# Fitting a minibinder to a gluconate 2-dehydrogenase subunit 3 family protein

This site posed a mixed chemical problem. The target, a gluconate 2-dehydrogenase subunit 3 family protein from Chloroflexota, presented aromatic rings and aliphatic side chains beside charged groups, which are costly to bury without a partner.

Target sequence: MPTIDRQLTDVDRVVLTRVMDLIIPPAGDFPGAGGLGLAERLERASMRYGRLRSGLLTVLDAMSLDIASRIEGGFAALDEERQIAAVASVESDLPIQFSEFVELVYETYYTNSRVYEHIGWAGRPPQPEGFDLKPWDPTILEKIRTREPFWRGVR

Starting binder, 67 residues: MEEKSFDELAEEFLEKLRKKAKEKGYELPEDIEEFYKKAAEDTKKEKMLSPKNALYSLFRFVLRLIN

All structures and outcomes here were computed, and none was measured. Each mutant was built on the current lead, initially the starting binder, and compared with it. Mutations always refer to the binder.

## Helix 2 and its neighbours

D31E+E34Q+R64T reduced predicted binding. Binder D31 and E34 had touched target W121, and binder R64 had formed a salt bridge with target E107. Threonine cannot replace that charge, but the mutant could not be placed reliably, so the cause remained uncertain.

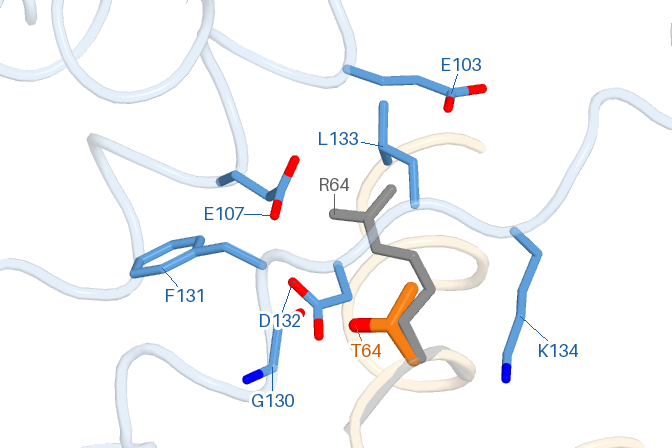
R64T overlaid on the earlier pose near target E103 and E107, with the old side chain gray, the new one orange and target residues blue. In every panel, a dashed line is a polar contact in that particular model; the text goes by what most predictions agree on, which may be fewer bonds.

A39V+D42H+L49I greatly increased predicted affinity and became the current lead. In a shifted pose, valine reached target Y106 as well as Y110, histidine kept the hydrogen bond to Y110 while also packing against it, and isoleucine added target F98 to its I23 contact. Together, these gains apparently outweighed a lost salt bridge between binder R60 and target E103.

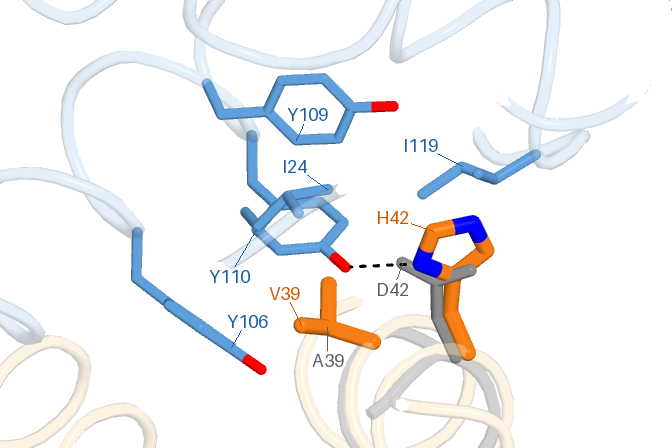
D42H and A39V beside target Y106, Y109, Y110 and I119.

I32Y+T43I+E46F made the modelled interaction much stronger again. Tyrosine reached target P126 from a previously idle position. Isoleucine traded a hydrogen bond to target Y106 for packing on Y106 and Y110, and phenylalanine settled against target I24 and P25, which glutamate had only grazed. All three plausibly buried more nonpolar surface as the pose adjusted, and they were carried forward together.

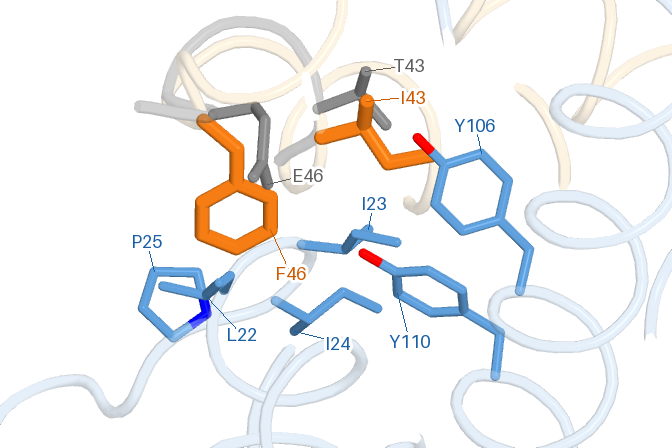
E46F and T43I with target I24, P25, Y106 and Y110.

## Helix 3 and the charged patch

E27K+Y56F+R60E was a far poorer predicted binder. Position 27 made no lasting contact either way, while residue 56 moved from target S99 to R152. Glutamate at 60 escaped a like-charge encounter with target R51 only to meet another with E103, which may have helped displace the binder.

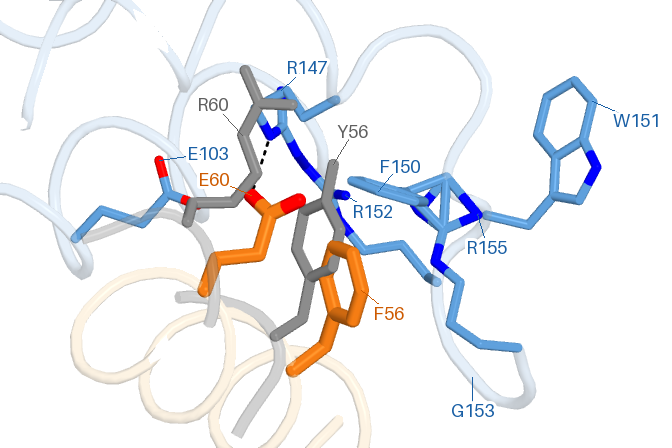
R60E and Y56F with target E103 and R152.

With I49L+L58M+R64Y, predicted affinity fell sharply. Tyrosine gave up the arginine's salt bridges to target E103 and E107 and lay against L133, I140 and I144. Leucine at 49 exchanged target I23, F98 and V102 for V87. Methionine added target Y110, but the new packing apparently could not compensate.

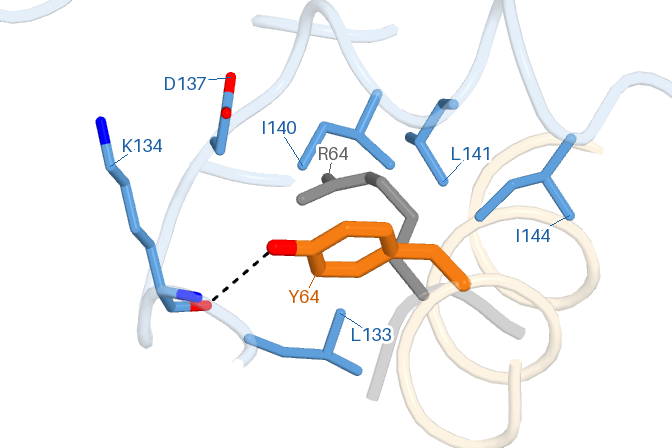
R64Y near target L133, I140 and I144.

N53T+R64H+L65Y left predicted binding about the same and was not kept. Histidine replaced the salt bridges with hydrogen bonds to target R51 and E103. Tyrosine at 65 hydrogen-bonded to target E107 and packed along P126 to P128, while threonine retained the bond to target E91. The salt bridges thus seemed dispensable when other polar partners were supplied.

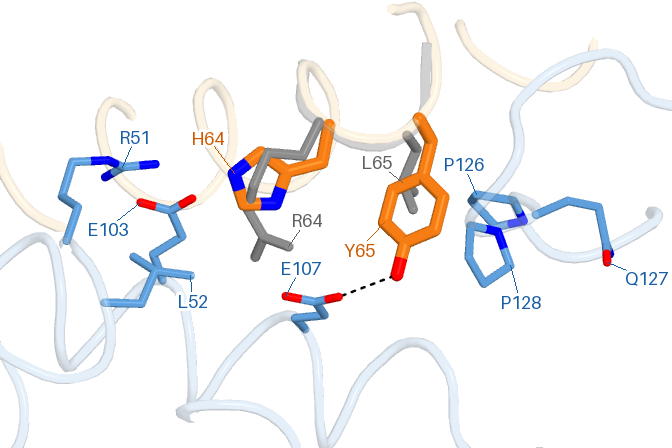
R64H and L65Y with target R51, E103, E107 and P126 to P128.

## The connecting loop and the aromatic face

D31N+M48S+Y56N was predicted to bind much more weakly. Binder M48 had nestled among target L22, I23, I84, V87 and A88, whereas serine only brushed I23. The asparagines also loosened contact with target W121 and S99. Vacating the hydrophobic pocket was a likely cost, though it was not tested alone.

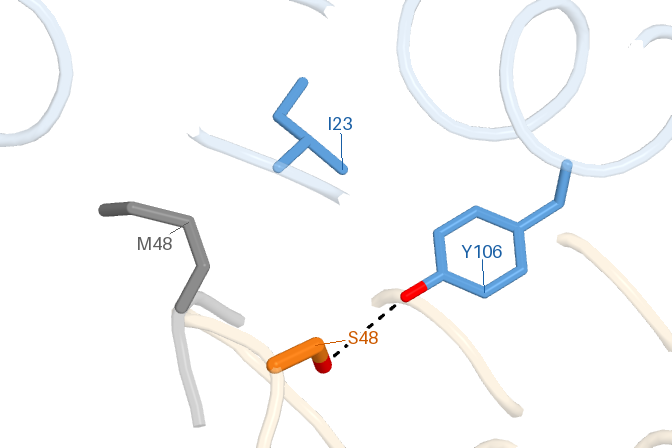
M48S with target I23 and Y106.

Predicted binding dropped steeply with Y32I+V39A+S57I. Restoring isoleucine at 32 lost target P126, although alanine at 39 still touched target Y110. Isoleucine at 57 could not repeat serine's hydrogen bond to the backbone of target S99, and its bulk may have contributed to the shift in pose.

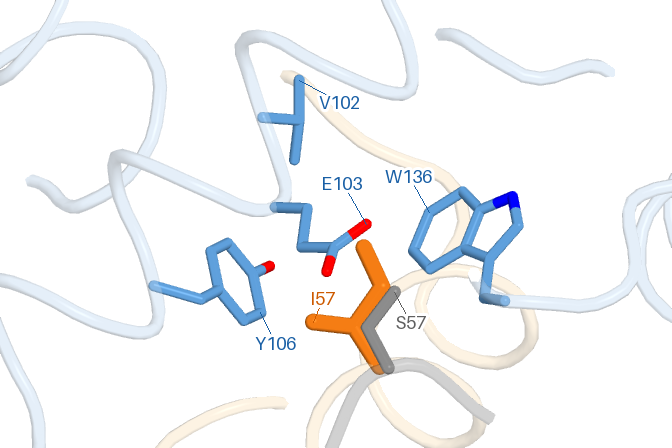
S57I among target V102, E103, Y106 and W136.

H42F+Y56N+F61N greatly weakened the modelled interaction, leaving no trustworthy pose. Phenylalanine could not supply histidine's hydrogen bond to target Y110, and the asparagines removed rings that had rested on target S99 and on Y106, E107 and T111. Any of these losses could have mattered.

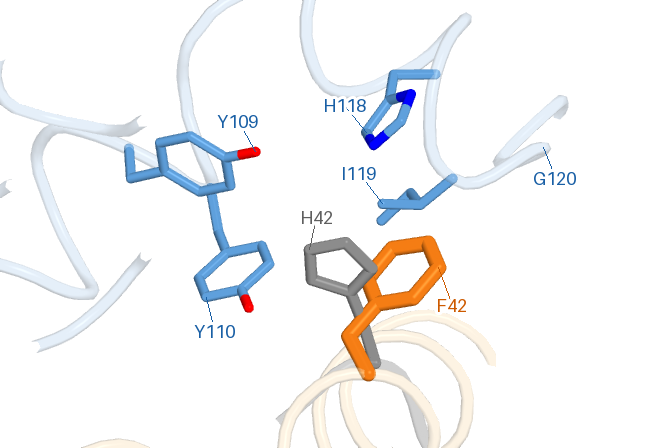
H42F overlaid on the earlier pose near target Y109, Y110 and I119.

D31P+K45M+I49R markedly decreased predicted affinity. Arginine left the hydrophobic patch of target I23, F98 and V102 for I84, and neighbouring binder M48 lost target L22 and I84. A charge probably suited that patch poorly. Proline also drew away from target W121, while position 45 stayed out of contact.

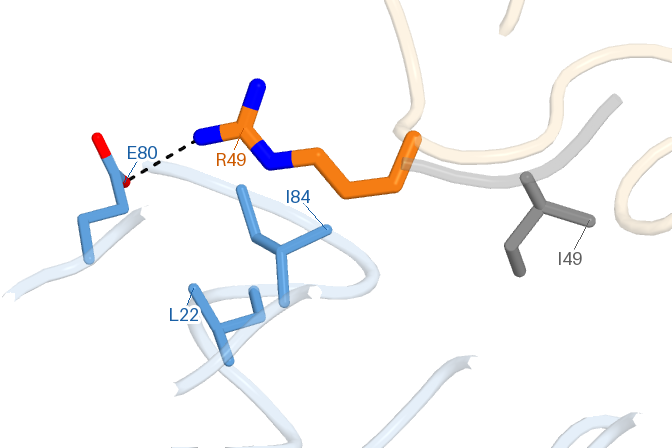
I49R near target L22, E80 and I84.

F35H+F46N+S50R gave a much poorer predicted binder, with no dependable placement. The phenylalanines had covered target Y110 and W121, and I24 and P25, respectively, while serine had scarcely met target E91. Making both nonpolar contacts polar was a plausible cause.

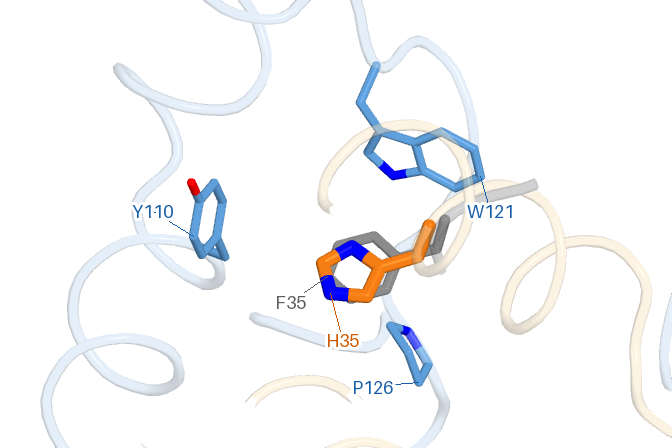
F35H overlaid on the earlier pose near target Y110, W121 and P126.

## Along the target's 103 to 111 stretch

For L58D+R60K+R64I, predicted binding was greatly reduced and the pose was unresolved. Aspartate put a charge where leucine had packed on target Y106, and isoleucine could not pair with target E103 or E107. Both looked more disruptive than lysine, which preserved the charge at 60.

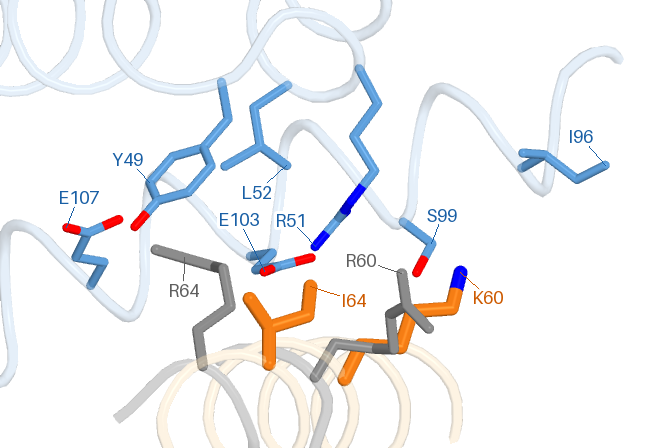
R64I and R60K overlaid on the earlier pose near target R51, E103 and E107.

E27D+R60I+F61Y also decreased predicted affinity substantially. Isoleucine barely reached target E103, where arginine had packed, and residue 27 remained uninvolved. Tyrosine at 61 kept target E107 but lost Y106 and T111, suggesting that even an added hydroxyl might be awkward there.

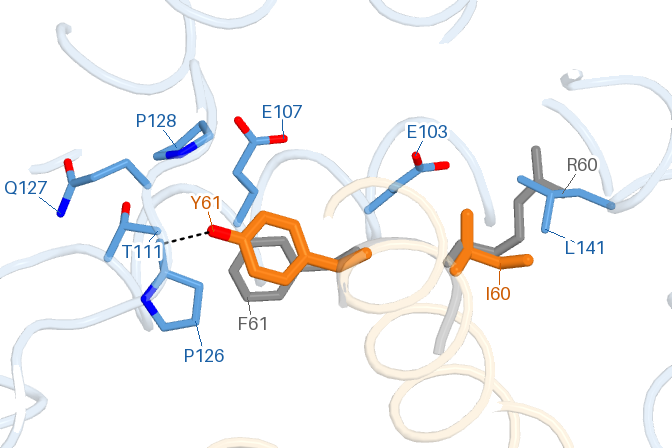
F61Y and R60I with target E103, E107 and T111.

## The flanks of the interface

F46Y+M48K+A54S was predicted to bind about as tightly as the current lead, which was retained. The pose shifted, and tyrosine at 46 held no stable contact. Lysine, however, packed on target L22 and P25, made a backbone hydrogen bond with L22 and formed a salt bridge with target E80. Serine at 54 met target Y106. These gains apparently offset the lost packing.

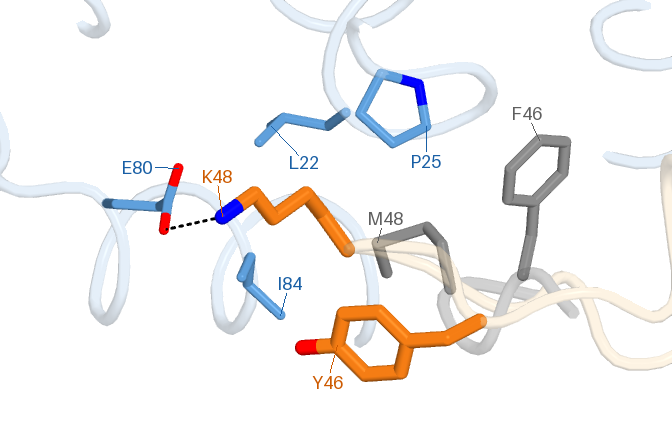
M48K and F46Y with target L22, P25, E80 and I84.

The modelled interaction became far weaker with Y32M+F35L+I43K, and no convincing pose emerged. The mutations removed rings from target P126, Y110 and W121 and introduced a charge where isoleucine had touched target Y106 and Y110. Poorer coverage of this aromatic surface was a reasonable, unconfirmed explanation.

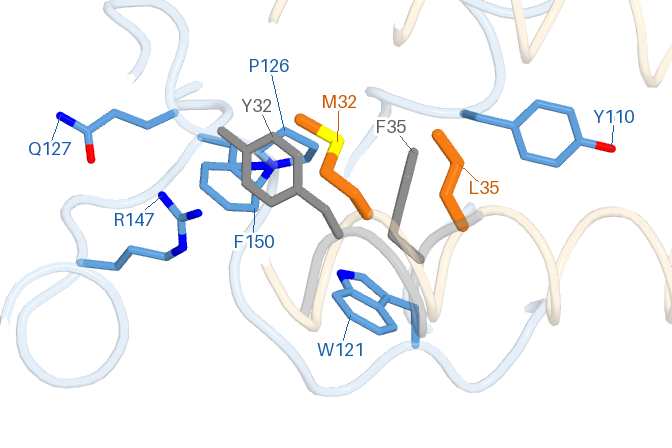
Y32M and F35L overlaid on the earlier pose near target Y110, W121 and P126.

F46R+R60K+F61Q strongly reduced predicted binding despite new polar contacts. Arginine hydrogen-bonded to target Y109 and the P25 backbone, lysine paired with target E103, and glutamine hydrogen-bonded to target Y106. These seemingly could not repay the loss of both phenyl rings and of binder M48's contacts with target L22 and I84.

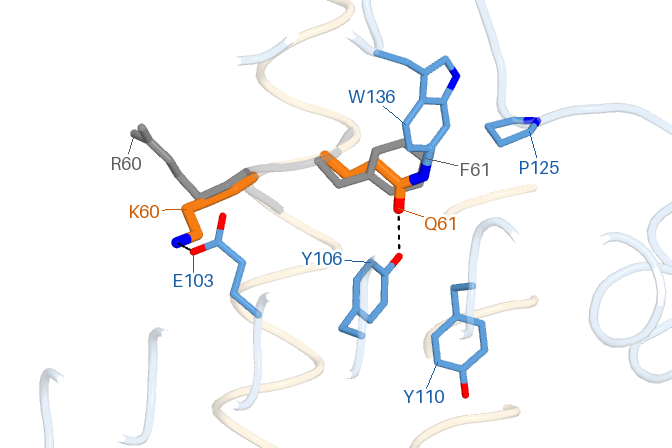
F61Q and R60K with target E103, Y106 and Y110.

## What this target wants

The best design combined A39V+D42H+L49I with I32Y+T43I+E46F. It had a confidently modelled interface and was a far better predicted binder than the start.

Final sequence: MEEKSFDELAEEFLEKLRKKAKEKGYELPEDYEEFYKKVAEHIKKFKMISPKNALYSLFRFVLRLIN

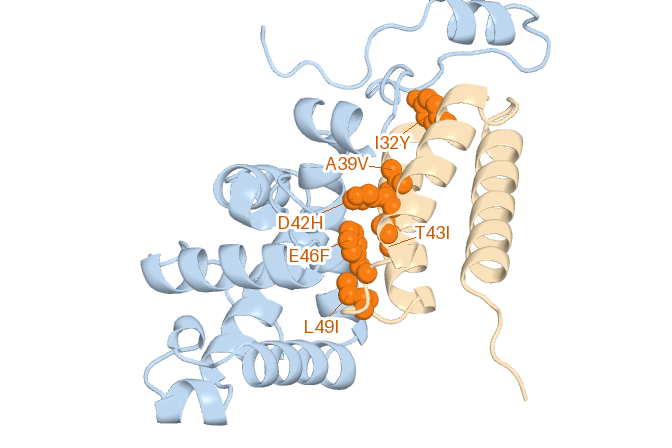
The final complex, with the target pale blue, the binder pale orange and side chains changed from the start as orange spheres.

Because mutations came in groups, preferences at single positions remained inferences. The predictions favored nonpolar coverage of target Y106, Y110, W121 and P126, supplied by binder rings at 32, 35 and 61 and aliphatic side chains at 39, 43 and 58. In the binder's loop they favored F46, M48 and I49 against the hydrophobic surface around target I23, although a lysine at 48 reaching target E80 was tolerated in a rearranged pose.

Polar groups fared best with specific partners: binder H42 with target Y110, binder S57 with the target S99 backbone, and binder R64 with target E103 and E107, or histidine at 64 alongside Y65. The predictions argued against charges at binder positions 43, 49 and 58, an acid at 60, a small residue at 48, and replacing the phenylalanines at 35 and 61.